A tyrosine stands out on this target: an aromatic ring on a helix, with two lysines close behind it in the sequence. The target is a winged helix DNA-binding protein from Alphaproteobacteria, and the binder is a 69-residue miniprotein. Everything said here about structure and binding is computed, not measured.

Target sequence: MMAMTQDNAAYEDDEALQAESDFLKSLTLLEQAHRRLHDVVKDDLERSGERSLTGVQALLIYEIGVGETPASVLRARGAFAGTSLSYNVKKLQEGGYLTQRRSEADKRTVHLRLTERGLKVRKQVSKLFDRQAQALEPTASMRADDLSRLNKSLSRLERFWADQIRYRL

Starting binder: NNNKIILLRALRSPYDEFQAEIDQRWFRALDQGGDGDDDDDADYWLSDEEVRLVEAMLEIFEELERELR

Modelled complex:
Amino acid sequence: MMAMTQDNAAYEDDEALQAESDFLKSLTLLEQAHRRLHDVVKDDLERSGERSLTGVQALLIYEIGVGETPASVLRARGAFAGTSLSYNVKKLQEGGYLTQRRSEADKRTVHLRLTERGLKVRKQVSKLFDRQAQALEPTASMRADDLSRLNKSLSRLERFWADQIRYRL
Amino acid sequence: NNNKIILLRALRSPYDEFQAEIDQRWFRALDQGGDGDDDDDADYWLSDEEVRLVEAMLEIFEELERELR
């Protein structure tokens, strides 16, 4: 049981308010950066003549990759900016960007596979990301160790929220 | 703007539940898919009506968020 004086309680309230403000700023920045990434991806595709995809759908194509991807991997990414994963996979299948098949190694698992059209989009998104990774230092002053620190912090947040969900089940 | 915030909150939770439900149904259908019995069953995971609902709700949320800025 923690015992606190009135002065300690006031001091801890100030630190709690600052931590809450920084946390809320982080949430805002994550959302804004995510939206900007989608905008950049969609803009790049539109400039090449690909106008049928949202940024969410293009990033989903990138996540599926060049081989077969178990549908369970997509479950881990189930919420994309307020649209369901099943909706976006259905639109991609209807548009001819991917197909599905049951895995021979585990018949209980369905795998997604990009078509030639989907692979073309994936290659374009991959080239965009290569350019952006190379541009981060000269245009945004973001060095490799800055990215490494960012990745560690994001991984900690992901684990923190995963634990919140697990312990509340 | 207060009414729009209230409307946004009132719609978000049922919509999040709907999205979770259709994704759960989709994963169950993928796990239970037959060996090519109806390979042309492209709509077994979401009906055209459900797709229209998702698209309508996305437009509503985008409009509400735009008006709140």

That tyrosine is the target's Y87. The starting binder meets it from helix 2, where V51, V54 and E55 sit, and E55 also pairs with the target's K91. On helix 1, W26 and F27 cover the target's A71, R75, L85, S86 and V89, while Q19 and D23 reach its G82 to S86 stretch. The loop between the helices lies near the target's K90 and R102. Each mutant below is compared with the best design so far.

Q: The first mutant carries L30I and D31E near the end of helix 1, and E55D and E65Y on helix 2. How does it fare?

A: It is predicted to bind more tightly, and becomes the best design so far. E31 forms a salt bridge with the target's R75, which D31 only approached. I30 still packs on V110 and adds T109, D55 keeps both the hydrogen bond to Y87 and the salt bridge with K91, and Y65 now packs on R35. The new charge pair at R75 probably helps, but four replacements arrive together and none can be credited alone.

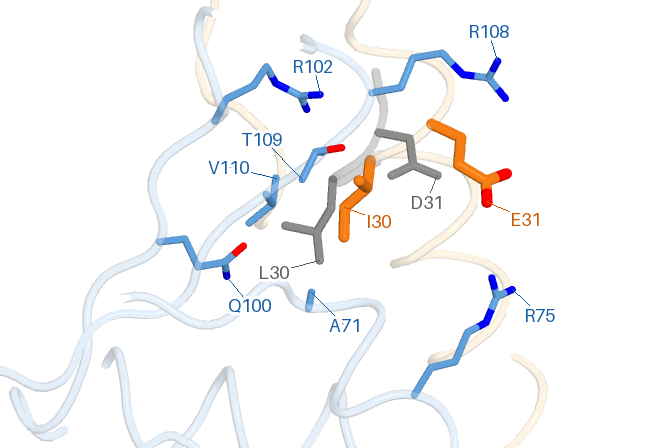
L30I and D31E, with the old side chains in gray, the new ones in orange and the target's residues, including R75, R102, T109 and V110, in blue. The close-ups each come from a single predicted structure, whose polar contacts are dashed; a bond that most other predictions lack is treated as absent in the text.

Q: What happens with Q19K on helix 1 and Y65H on helix 2?

A: This mutant ranks far worse, so the best design so far stays. Q19 had packed on the target's T83 and S84 and hydrogen-bonded to S84, and Y65 had packed on R35. The model of the mutant is too uncertain to show what replaces those contacts. Lysine does bring a positive charge where a neutral side chain sat, which may matter.

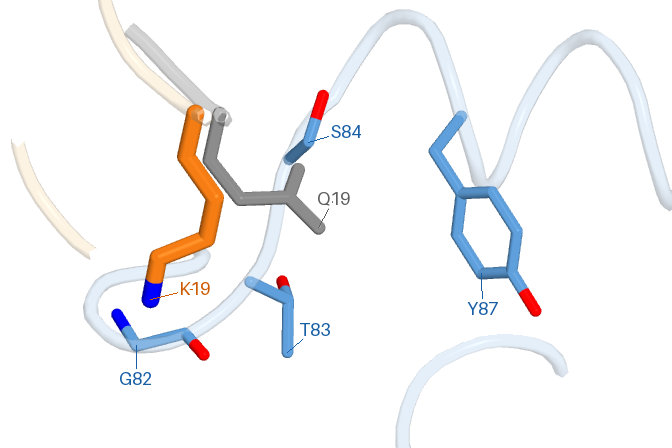
Q19K beside the target's G82, T83, S84 and Y87.

Q: Next come Y15F and W26M on helix 1, D39S in the loop and Y65R on helix 2. Better or worse?

A: The calculation disfavors this mutant, and it is not kept. W26 had packed on the target's A71, L85, S86, V89, Q100 and L112; M26 keeps only L85 and S86. F15 loses a hydrogen bond to the backbone of G82, and R65 faces the like charge of R35. A new salt bridge from the binder's D38 to R102 does not make up the difference. Methionine's smaller, non-aromatic side chain plausibly covers too little here.

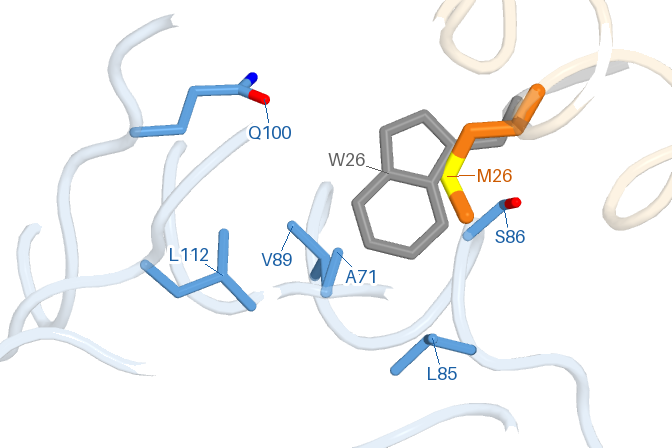
W26M beside the target's A71, L85, S86, V89, Q100 and L112.

Q: Does the complex gain from D43E in the loop and V51Y on helix 2?

A: No, it is predicted to bind worse, and both replacements are dropped. Before, the backbone of D43 hydrogen-bonded to the target's K90, and V51 packed on that same lysine. The mutant's pose is unclear, so the contacts offer no explanation.

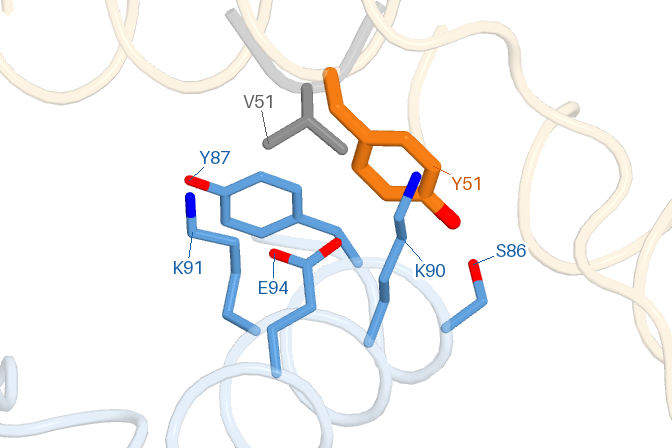
V51Y beside the target's S86, Y87, K90, K91 and E94.

Q: What do D39E in the loop, D55N and L58I on helix 2, and R69E at the end of the chain do together?

A: Together they are predicted to destabilize the complex, and the best design so far is unchanged. N55 keeps the hydrogen bond to the target's Y87 but loses the salt bridge with K91. I58 still packs on Y87 but no longer on T83. E69 gains salt bridges with R35 and R36, yet the set as a whole loses. The missing negative charge opposite K91 is a likely contributor.

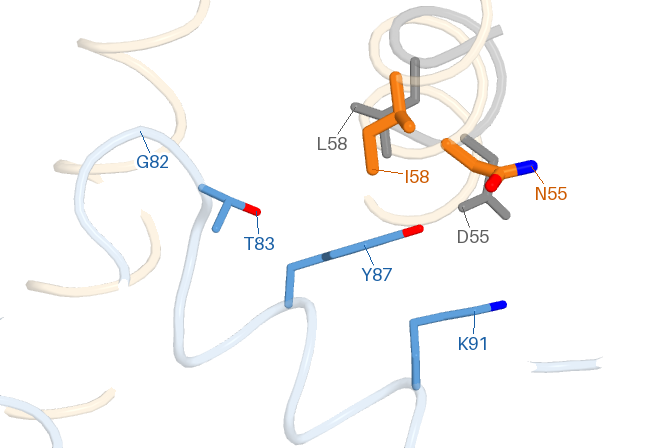
D55N and L58I beside the target's G82, T83, Y87 and K91.

Q: How does the binder take F27N on helix 1 with L46F in the loop?

A: Badly: the mutant ranks far worse and is set aside. F27 had packed on the target's A71, R75 and L85, and L46 on Y87 and K90. No reliable pose shows where the new side chains go. Asparagine is small and polar, so it is probably a poor stand-in for an aromatic ring at position 27.

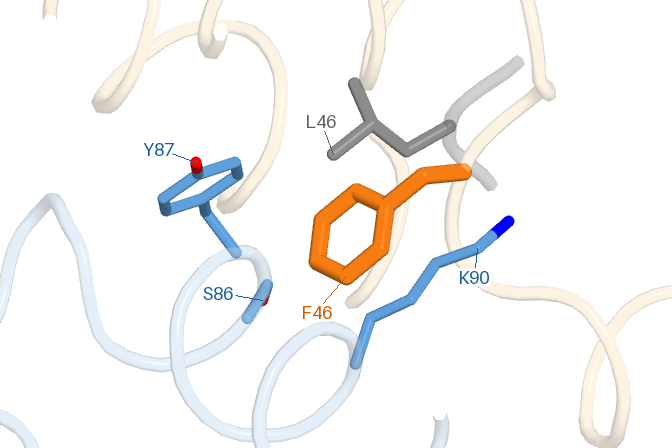
L46F beside the target's S86, Y87 and K90.

Q: And D43I in the loop with V54M on helix 2?

A: This pair is favored by the calculation and is carried forward. I43 gives up a backbone hydrogen bond to the target's K90 but packs on Q100 and V110, while M54 stays packed on Y87. The binder's D41 now packs on R102. Some contacts from Q19, D23 and F27 are lost. Trading a charged side chain for a nonpolar one beside V110 may explain part of the gain, though the two replacements are not separated.

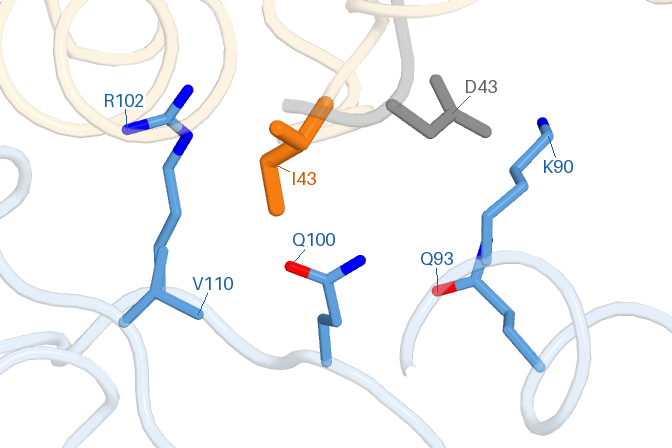
D43I beside the target's K90, Q93, Q100, R102 and V110.

Q: What follows from Y15H on helix 1 and L46P in the loop?

A: The mutant is predicted to bind far more weakly, and neither replacement is kept. P46 loses the target's Y87 but packs on S86 and K90, with a new backbone hydrogen bond to K90. H15 only skirts G82, much as Y15 did. Elsewhere, Q19, I22 and W26 each lose a hydrogen bond. These changes are too mixed to account for so large a drop.

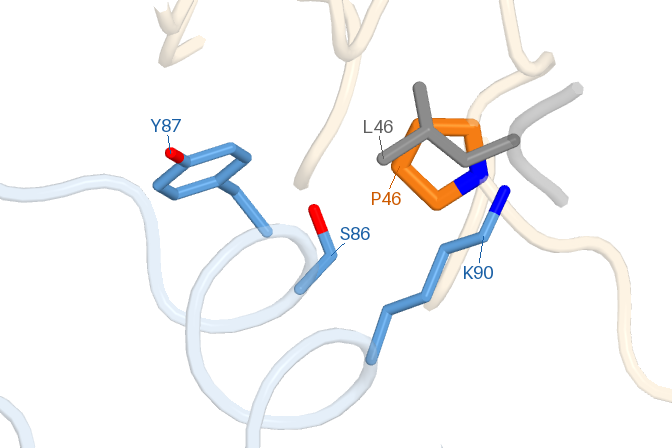
L46P beside the target's S86, Y87 and K90.

Q: Can helix 2 take M54D and Y65H?

A: Apparently not; this mutant ranks far worse, leaving the best design so far in place. M54 had packed on the target's Y87, and Y65 on R35. The new pose cannot be trusted in detail. A charged aspartate offers the tyrosine ring less nonpolar surface than methionine, which is one possible reason.

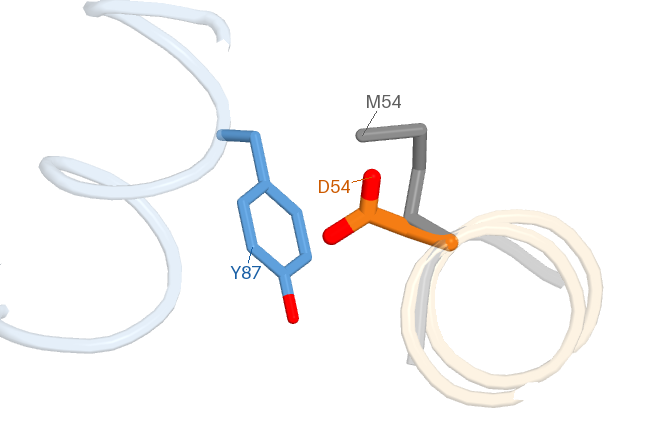
M54D, laid onto the earlier design's pose, beside the target's Y87.

Q: What is the effect of D41E in the loop and R69S at the end of the chain?

A: There is almost none: the mutant ranks level, and D41 and R69 stay. E41 loses D41's packing on the target's R102 and its salt bridge with K107. S69, in turn, removes a positive charge that sat close to R36. The two effects may roughly cancel.

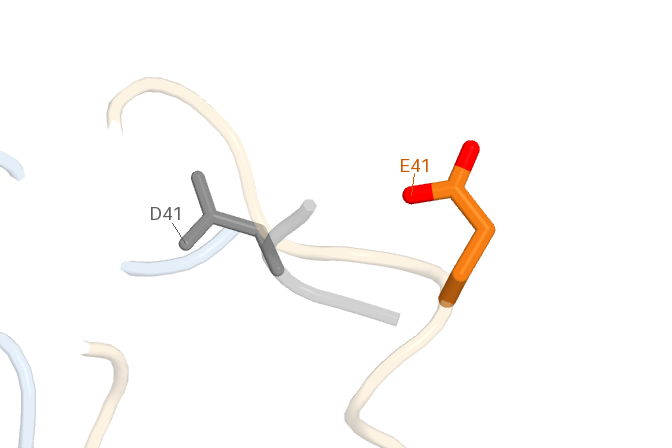
D41E, with the old binder laid onto the new pose and no target residue close enough to draw.

Q: Now I22L on helix 1 joins L46P in the loop. What changes?

A: The pair is predicted to stabilize the complex, and both replacements are kept. P46 packs on the target's S86, Y87 and K90 and adds a backbone hydrogen bond to K90. L22 touches the target less than I22 did, giving up Y87 and a hydrogen bond to S86. The firmer hold at position 46 may outweigh that. The same proline came with a large loss beside Y15H, so its partner evidently matters.

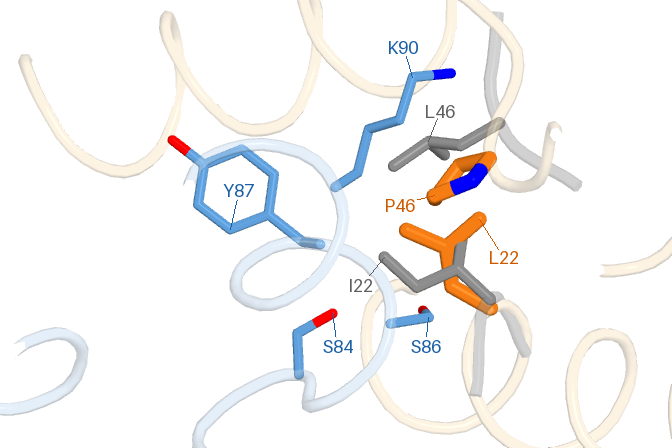
I22L and L46P beside the target's S84, S86, Y87 and K90.

Q: How do L22R on helix 1 and D41N in the loop perform?

A: They rank far worse and are discarded. N41 stays near the target's R102 but loses D41's salt bridge with it, and R22 lies close only to S86. Losing the negative charge at position 41 may contribute, since D41E, which keeps that charge, came out level.

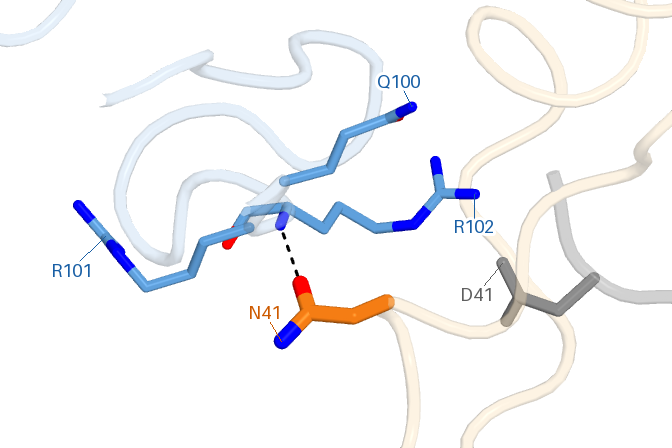
D41N, with the old binder laid onto the new pose, beside the target's Q100, R101 and R102.

Q: Would L22F on helix 1 and Y44R in the loop serve better?

A: They are predicted to bind worse, and the best design so far holds. F22 sits near the target's S84 and S86 just as L22 did. R44 loses the backbone hydrogen bond that Y44 made to K90. Putting arginine's positive charge near a lysine is a plausible cost.

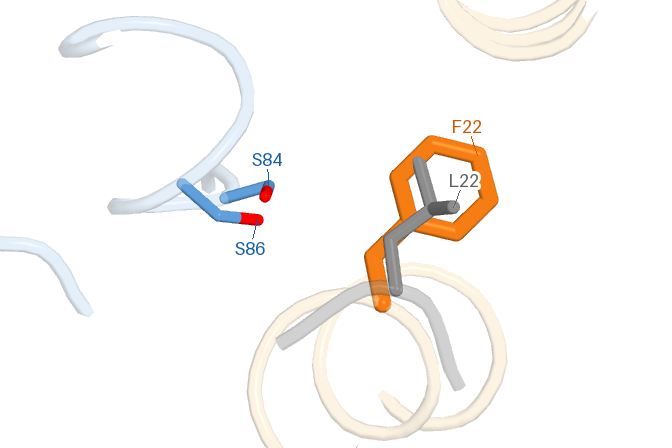
L22F beside the target's S84 and S86.

Q: What comes of Y15N and F27W on helix 1, D35V in the loop and D48Y on helix 2?

A: A large predicted loss in binding, so none is carried forward. W27 keeps the target's A71, S72 and R75 but drops L85. V35 no longer sits near R102, and Y48 removes a negative charge that lay close to E94. I30 and Y44 also lose contacts. Replacing an acid near R102 with valine may hurt, but the contacts do not explain the size of the fall.

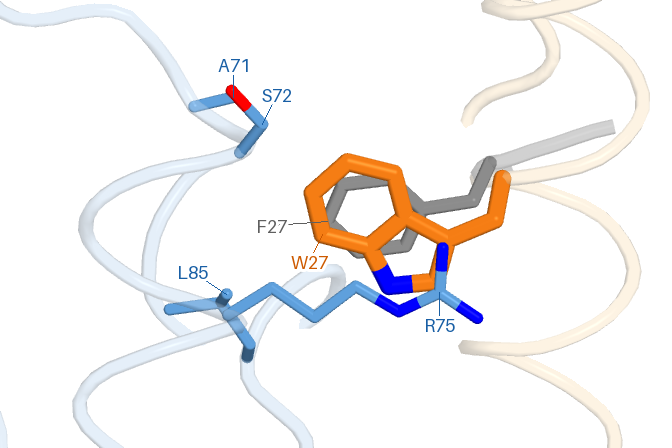
F27W beside the target's A71, S72, R75 and L85.

Q: Does A29K on helix 1 with L58E on helix 2 help or harm?

A: It helps: the mutant ranks better and becomes the best design so far. Yet little moves at the interface. K29 keeps the backbone hydrogen bond to the target's R102, E58 still packs on Y87, and Q19 shifts its packing from G82 to T83. The contacts do not explain the gain.

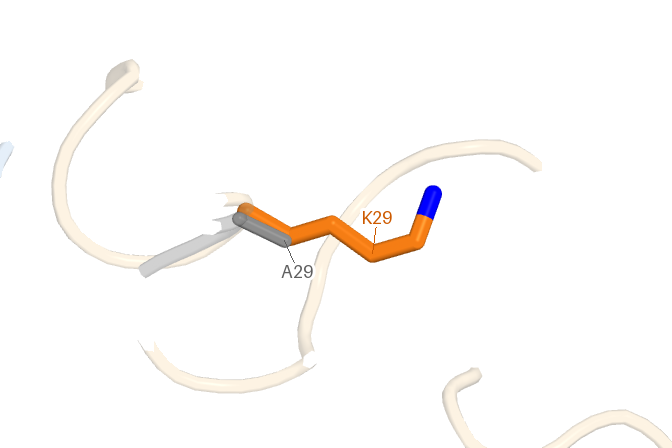
A29K, with no target residue close enough to draw.

Q: Four replacements now fall on helix 1: L22I, W26F, F27P and E31A. What is the result?

A: The complex is predicted to be strongly destabilized, and all four are rejected. At stake were W26's packing on the target's A71, L85, S86 and V89, F27's on A71, S72 and R75, and E31's salt bridge with R75. The mutant's pose is unreliable. Proline tends to disrupt a helix, so F27P is a reasonable suspect.

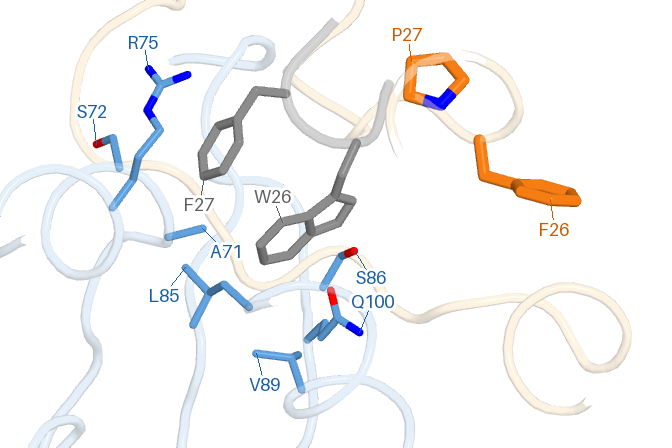
W26F and F27P, laid onto the earlier design's pose, beside the target's A71, S72, R75, L85, S86, V89 and Q100.

Q: Finally, what do Y15H on helix 1 and W45M in the loop do?

A: The calculation ranks this mutant worse, and it is not adopted. M45 actually packs on the target's V89 and K90, where W45 had little contact, and position 15 touches nothing before or after. But D41 loses its salt bridge with R102, and K29 its backbone hydrogen bond there. That lost charge pair may outweigh the local gain.

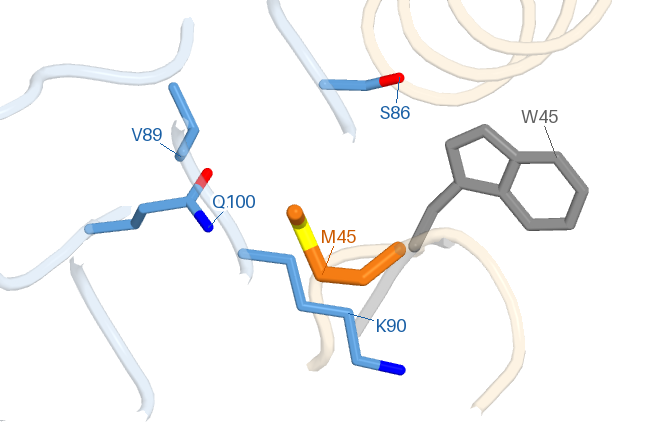
W45M beside the target's S86, V89, K90 and Q100.

The overall best is therefore the mutant with A29K and L58E, built on the earlier kept replacements. It is predicted to bind far better than the starting binder.

Final binder: NNNKIILLRALRSPYDEFQAELDQRWFRKIEQGGDGDDDDDAIYWPSDEEVRLMDAMEEIFEELYRELR

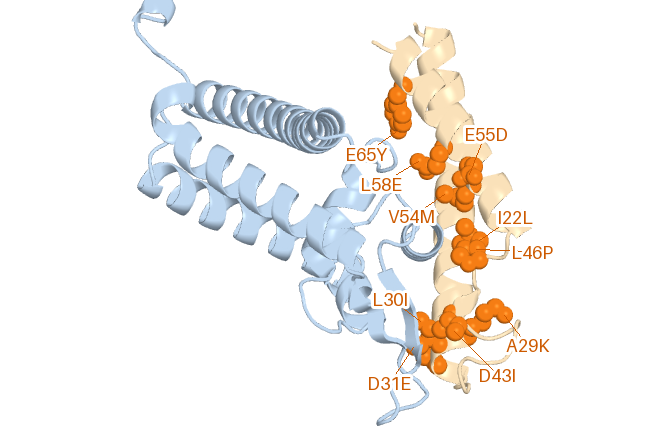
The whole final complex, target pale blue and binder pale orange, with side chains that differ from the start shown as orange spheres.

What does this target want from a binder? The predictions favor aromatic side chains at W26 and F27, lying over the target's A71, R75 and nearby residues. No replacement tried at either position ranks well, though each had company. They also favor acids facing the target's basic residues: E31 for R75, D41 for R102 and D55 for K91. Around Y87, M54 and E58 pack well in the best design, and P46 adds contact with both Y87 and K90. I43 suits the nonpolar side of Q100.

Some choices look best avoided: lysine at 19, arginine or phenylalanine at 22, arginine at 44, and histidine at 65, which appears in two mutants that rank far worse. Every mutant that changes Y15 also loses, although Y15 itself touches little in the later designs. Since nearly all of these replacements were made in groups, each is a lean to test singly, not a settled rule.